# Fitting a nanobody to small nuclear ribonucleoprotein G

The nanobody covered a surface of small nuclear ribonucleoprotein G (from Boreoeutheria) built mostly from β-strands and their connecting loops. Valines and methionines formed a greasy patch there, beside an exposed strand edge and a scattering of charged residues.

Target sequence: SCLKNKIDSKLSLKLNGGRHVQGILRGFDPFMNLVIDECVEMATSGQQNNIGMVVMRGNSIIMLEALERV

Starting nanobody: QLQLVESGGGLVQPGGSLRLSCAASGFSFSDSAMAWVRQPHGKGLEYIATIFSKYGTPYYSDSVKGRFTISRDNAKNTLYLQMNSLKPEDTAMYYCARLGFYDIATADYKGQGTQVTVSS

All structures and effects on binding came from a prediction model's assessment of the interface, and none was measured. Each trial modified the baseline, meaning the best design so far.

## Trial 1: Ile104Gln

Binder Ile104 rested against target Arg57. With glutamine there, the binder was predicted to stick about as well as the baseline, and the replacement was not kept. Gln104 only grazed the arginine, suggesting that the original packing contributed little.

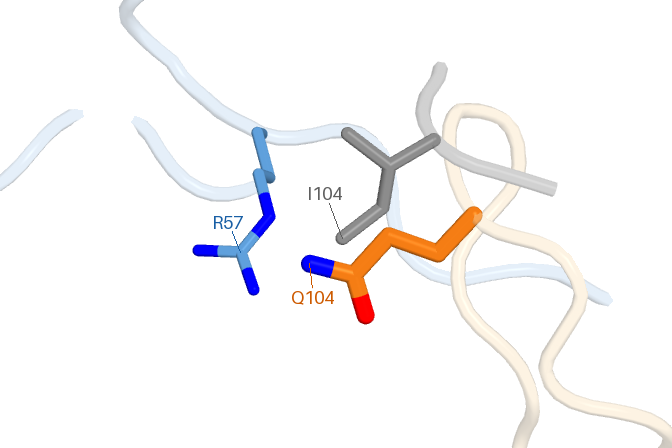
Ile104Gln beside target Arg57, with the old side chain gray, the new one orange and the target blue. Dashes in these pictures mark polar contacts in a single prediction; only those that persist from model to model count as bonds in the text.

## Trial 2: Asp103Trp

Binder Asp103 formed a salt bridge with target Arg57 and a hydrogen bond with target Ser60. According to the prediction, tryptophan made the binder worse at holding the target, so aspartate stayed. Trp103 lay against Ser60 but made neither polar interaction. A bulky ring probably suited this polar spot poorly.

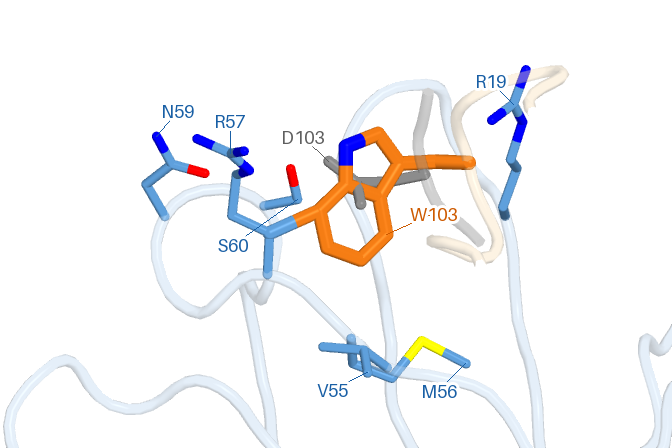
Asp103Trp among target residues including Arg19, Arg57 and Ser60.

## Trial 3: Lys54Ser, Gly100Lys, Thr106Asp and Asp108Glu

Of these binder residues, only Gly100 had a steady contact, a backbone-to-backbone hydrogen bond with target Val55. From what the model said, the set likely enhanced binding, and it became the baseline.

Lys100 kept that bond, packed against target Val54 and hydrogen-bonded to the backbone of target Ile51. Ser54 brushed target Asp29 and Phe31, Glu108 brushed target Met53, and Asp106 had no lasting partner. Lysine's reach offered a plausible explanation, but no replacement was tested alone.

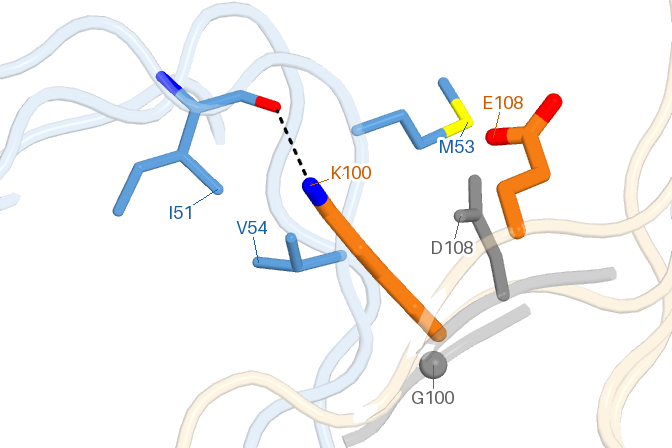
Gly100Lys and Asp108Glu with target Ile51, Met53 and Val54.

## Trial 4: Tyr55Gly and Ile104Gly

Binder Tyr55 leaned on target Pro30, while Ile104 now only skimmed target Arg57. The computed verdict was improved binding, and both glycines were carried forward.

Gly55 lightly touched target Asp29 and Pro30, and Gly104 had no steady contact. Binder Ser54 settled against target Phe31 and binder Tyr59 gained a hydrogen bond to target Arg26, although binder Asp103 lost its bond to target Ser60. Trimming the side chains may have let the loops seat better.

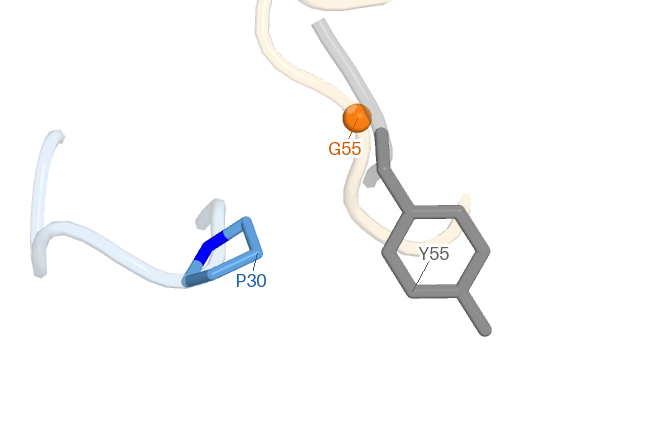
Tyr55Gly beside target Pro30.

## Trial 5: Leu99Phe

Binder Leu99 nestled among target Val35, Met53 and Val55. The binder bearing phenylalanine was predicted to stick far worse than the baseline and was discarded. Phe99 reached the same residues plus target Val54, so its rigid ring probably fitted the patch badly despite touching more of it.

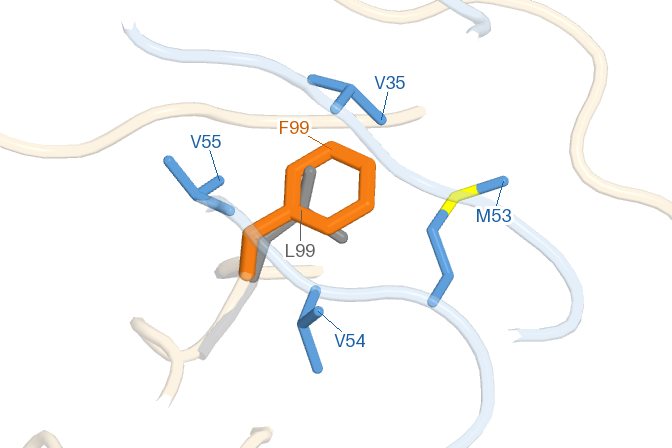
Leu99Phe with target Val35, Met53, Val54 and Val55.

## Trial 6: Phe101Leu and Glu108Lys

Binder Phe101 lay against target Val55 and Arg57, and Glu108 grazed target Met53. In the prediction, the pair weakened the binder's hold, and neither was kept.

Both new residues retained those partners. Elsewhere, binder Tyr59 lost its hydrogen bond to target Arg26, while binder Asp103 regained one to target Ser60. Leucine may have covered Arg57 less well than a flat ring, though the charge reversal could also have mattered.

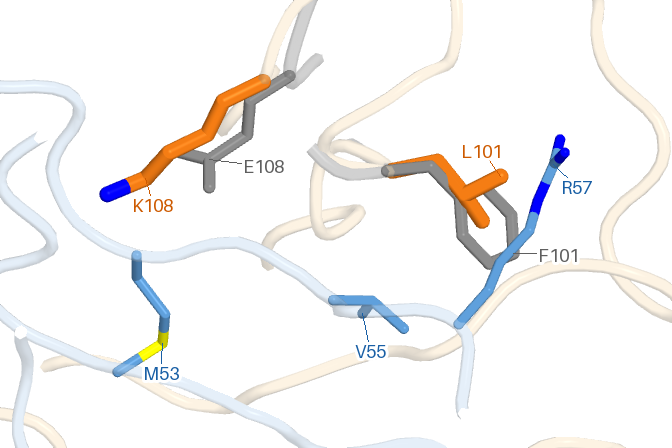
Phe101Leu and Glu108Lys with target Met53, Val55 and Arg57.

## Trial 7: Ala33Ser, Asp103Gly, Ala105Gly and Ala107Glu

Binder Ala33 skimmed target Val55, Asp103 paired with target Arg57, and the other two alanines had no steady contacts. The model suggested little or no effect on binding, so the baseline stood.

Ser33 still skimmed Val55, Gly103 merely brushed target Arg19, and Gly105 and Glu107 found no partners. Binder Lys100 recovered its intermittent bond to the backbone of target Ile51. The salt bridge appeared dispensable, at least in this combination.

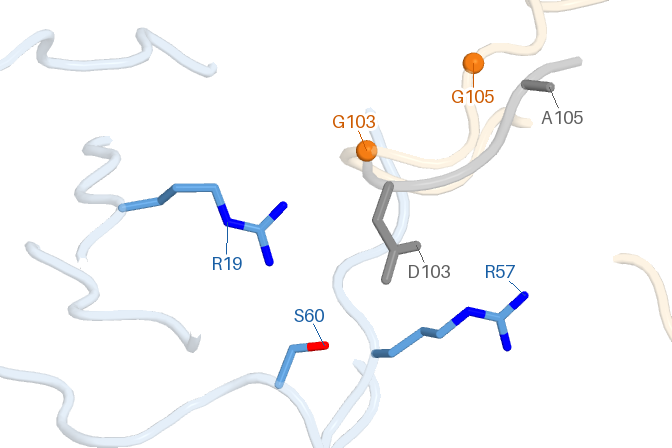
Asp103Gly and Ala105Gly with target Arg19, Arg57 and Ser60.

## Trial 8: Ser54Arg, Phe101Gly, Asp103Gly and Glu108Asp

Binder Ser54 hydrogen-bonded to target Asp29 and packed against target Phe31. Binder Phe101 covered target Val55 and Arg57, Asp103 paired with that arginine, and Glu108 grazed target Met53. The modelled verdict was reduced binding, and the set was dropped.

Arg54 only brushed target Asp29 and Pro30, Gly101 hardly reached Val55, and Gly103 and Asp108 had no steady contacts. Lost interactions at binder positions 54 and 101 were plausible causes, but this trial could not separate them.

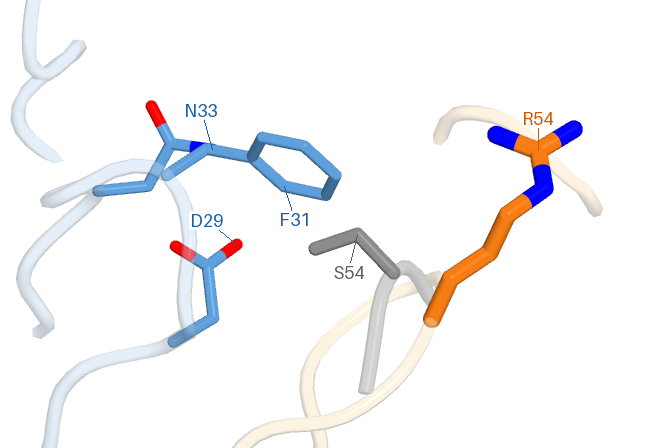
Ser54Arg with target Asp29, Phe31 and Asn33.

## Trial 9: Ser32Tyr

Binder Ser32, in the first binding loop, had no consistent contact with the target. The tyrosine version was predicted to stick better than the baseline and took its place. Tyr32 made no steady contact either, so the contacts did not explain the gain.

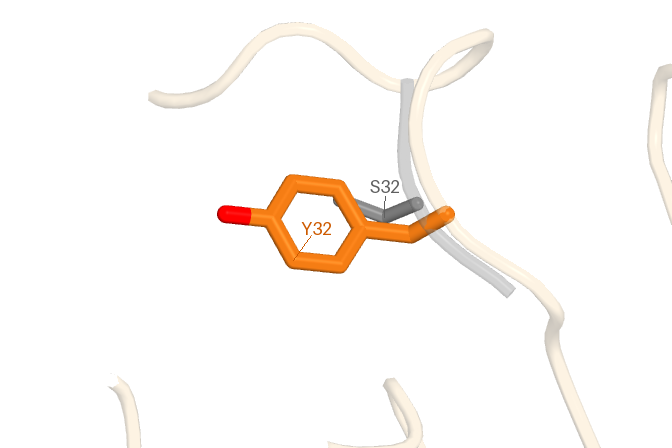
Ser32Tyr, with no target residue near enough to draw.

## Trial 10: Phe101Gly

This replacement removed the binder ring lying against target Val55 and Arg57. According to the prediction, it made the binder worse at holding the target, and phenylalanine stayed. Gly101 barely reached Val55. Hydrogen bonds gained by binder Lys100 and Asp103 apparently could not make up for the missing packing.

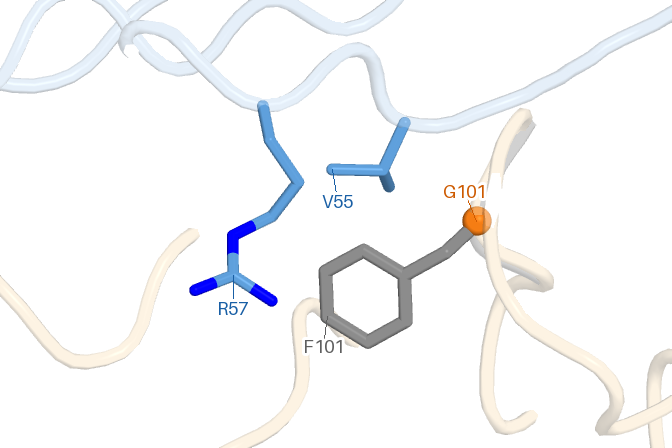
Phe101Gly with target Val55 and Arg57.

## Trial 11: Ser54Tyr and Tyr59Gln

Binder Ser54 engaged target Asp29 and Phe31. Binder Tyr59 rested on target Ile7 and Arg26 and hydrogen-bonded to target Asp8 and Arg26. Going by the model, the pair likely diminished binding, and it was set aside.

Tyr54 only grazed target Asp29 and Pro30, while Gln59 packed against target Ile7, Arg26 and Gly27. Both positions lost their hydrogen bonds, which probably contributed to the decline.

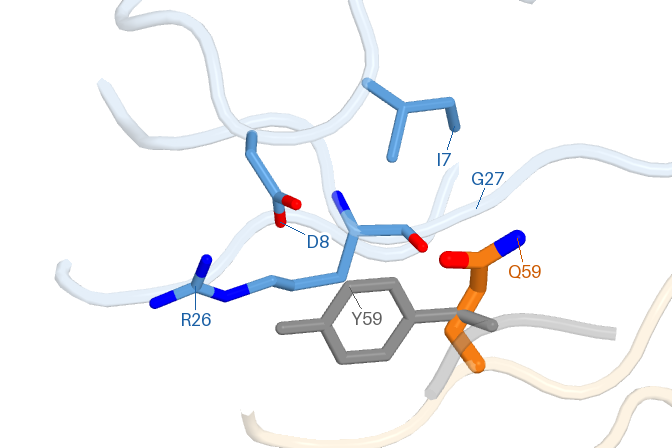
Tyr59Gln with target Ile7, Asp8, Arg26 and Gly27.

## Trial 12: Leu99Phe

In the baseline that now carried Tyr32, binder Leu99 still sat among target Val35, Met53 and Val55. The computed verdict on phenylalanine was greatly reduced binding, so leucine remained.

Phe99 met target Met53, Val54 and Val55 but lost Val35. Binder Phe52 and Lys100 also slipped off target Val55 and Val54, respectively, suggesting that the ring disturbed its neighbours.

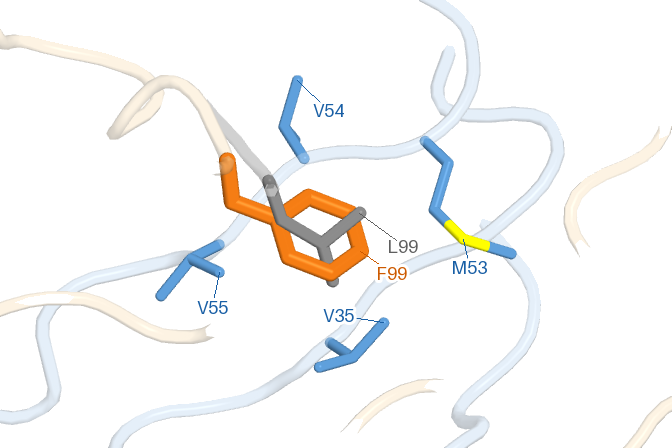
Leu99Phe amid target Val35, Met53, Val54 and Val55.

## Trial 13: Ala33Met and Gly55Trp

Binder Ala33 lightly touched target Val55, as Gly55 did target Phe28, Asp29 and Pro30. The binder bearing both replacements was predicted to stick far worse than the baseline and was dropped.

Met33 pressed against target Val35 and Val55, and Trp55 against target Pro30. However, binder Phe52 lost target Leu34 and Val55, and binder Ser54 lost its bond to target Asp29. Bulk at either position may have displaced more useful contacts.

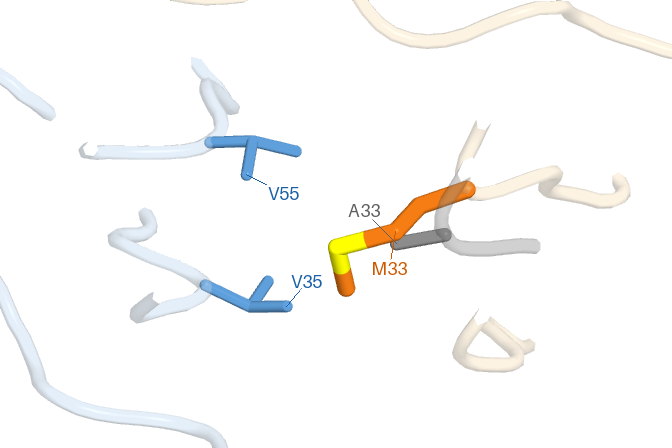
Ala33Met with target Val35 and Val55.

## Trial 14: Thr50Trp and Phe52Ile

Binder Thr50 touched target Val35, while Phe52 spanned target Phe28, Asp29, Asn33, Leu34, Val35 and Val55. The prediction gave this variant a poorer hold on the target, leaving the baseline unchanged.

Trp50 packed against target Arg26, Val35 and Met53 and hydrogen-bonded to the Arg26 backbone. Ile52 retained only target Phe28, Asp29 and Val35. Its smaller footprint may have outweighed the new contacts, though tryptophan's own effect was not isolated.

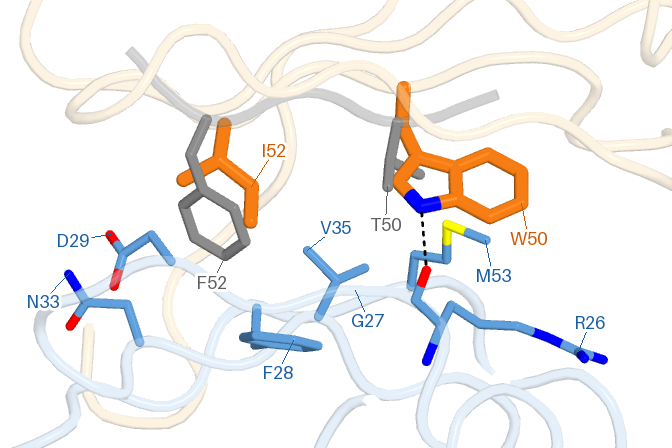
Thr50Trp and Phe52Ile with target residues including Arg26, Phe28, Val35 and Met53.

## Trial 15: Phe52Asn

Here binder Phe52 alone was replaced, at its seat between target Phe28, Val35 and their neighbours. From what the model said, asparagine likely diminished binding, and it was not adopted.

Asn52 hydrogen-bonded to the backbones of target Phe28 and Asn33 but gave up target Leu34, Val35 and Val55. Polar bonds seemed a poor substitute for broad hydrophobic coverage.

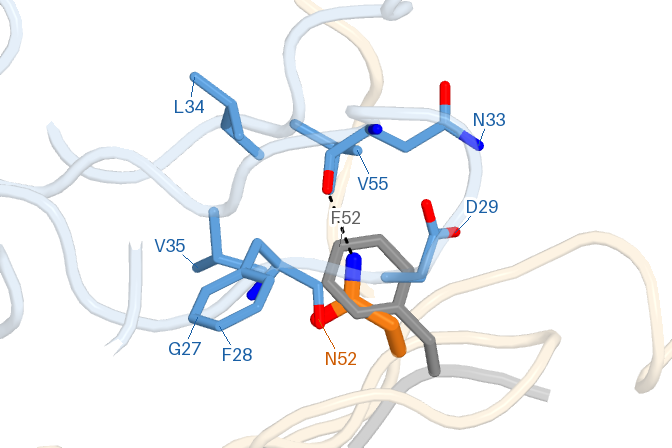
Phe52Asn with target residues including Phe28, Asn33, Leu34, Val35 and Val55.

## Trial 16: Ser54Gly and Leu99Met

Binder Ser54 contacted target Asp29 and Phe31, and Leu99 contacted target Val35, Met53 and Val55. The predicted verdict was essentially unchanged binding, and the baseline was retained.

Met99 kept all of leucine's partners, probably because its flexible chain could adapt to the patch. Gly54 only brushed target Pro30 and Phe31, so serine's hydrogen bond appeared nonessential in this pairing.

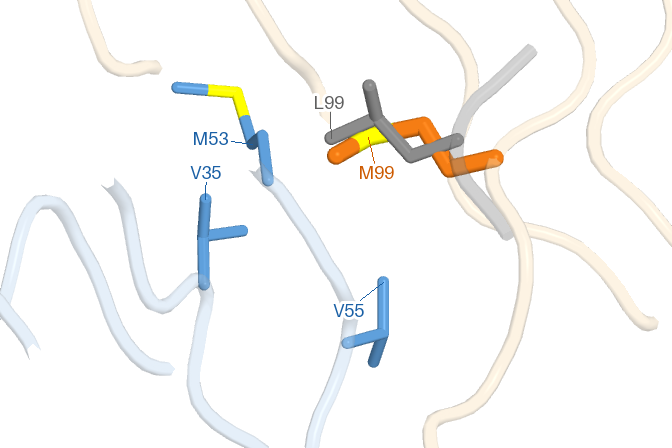
Leu99Met with target Val35, Met53 and Val55.

## The best design and what the target wanted

The best design came from trial 9 and carried Ser32Tyr, Lys54Ser, Tyr55Gly, Gly100Lys, Ile104Gly, Thr106Asp and Asp108Glu. It was predicted to bind far better than the starting nanobody, with a confidently modelled interface.

Final sequence: QLQLVESGGGLVQPGGSLRLSCAASGFSFSDYAMAWVRQPHGKGLEYIATIFSSGGTPYYSDSVKGRFTISRDNAKNTLYLQMNSLKPEDTAMYYCARLKFYDGADAEYKGQGTQVTVSS

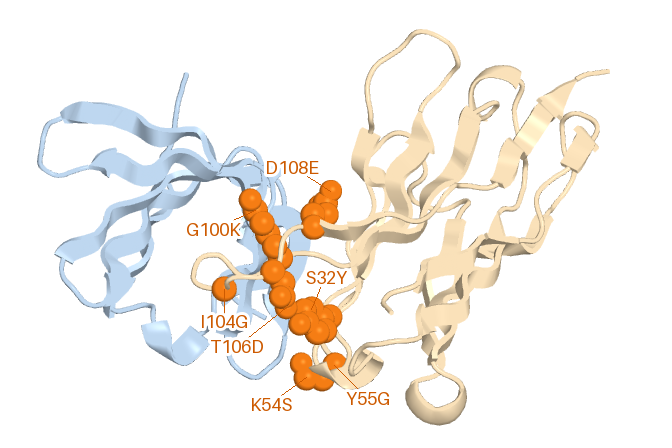
The final complex, with the target pale blue, the binder pale orange and side chains that differ from the start as orange spheres.

The predictions favored a binder with a closely fitted hydrophobic centre: aromatic rings at positions 52 and 101, and leucine or perhaps methionine at 99. Binder Lys100 and Tyr102 paired their backbones with target Val55. Tyr102 also packed widely and hydrogen-bonded to target Glu41, although it was never varied.

Around that centre, the predictions favored small binder residues at 33, 54 and 55, Tyr59 facing target Arg26, and, for unclear reasons, Tyr32. Position 104 was tolerant. The choices to avoid were phenylalanine at 99, tryptophan at 103, added bulk at 33 and 55 together, and removal of the ring at 52 or 101. Extra contacts generally did not help predicted binding when they came at the expense of the existing fit.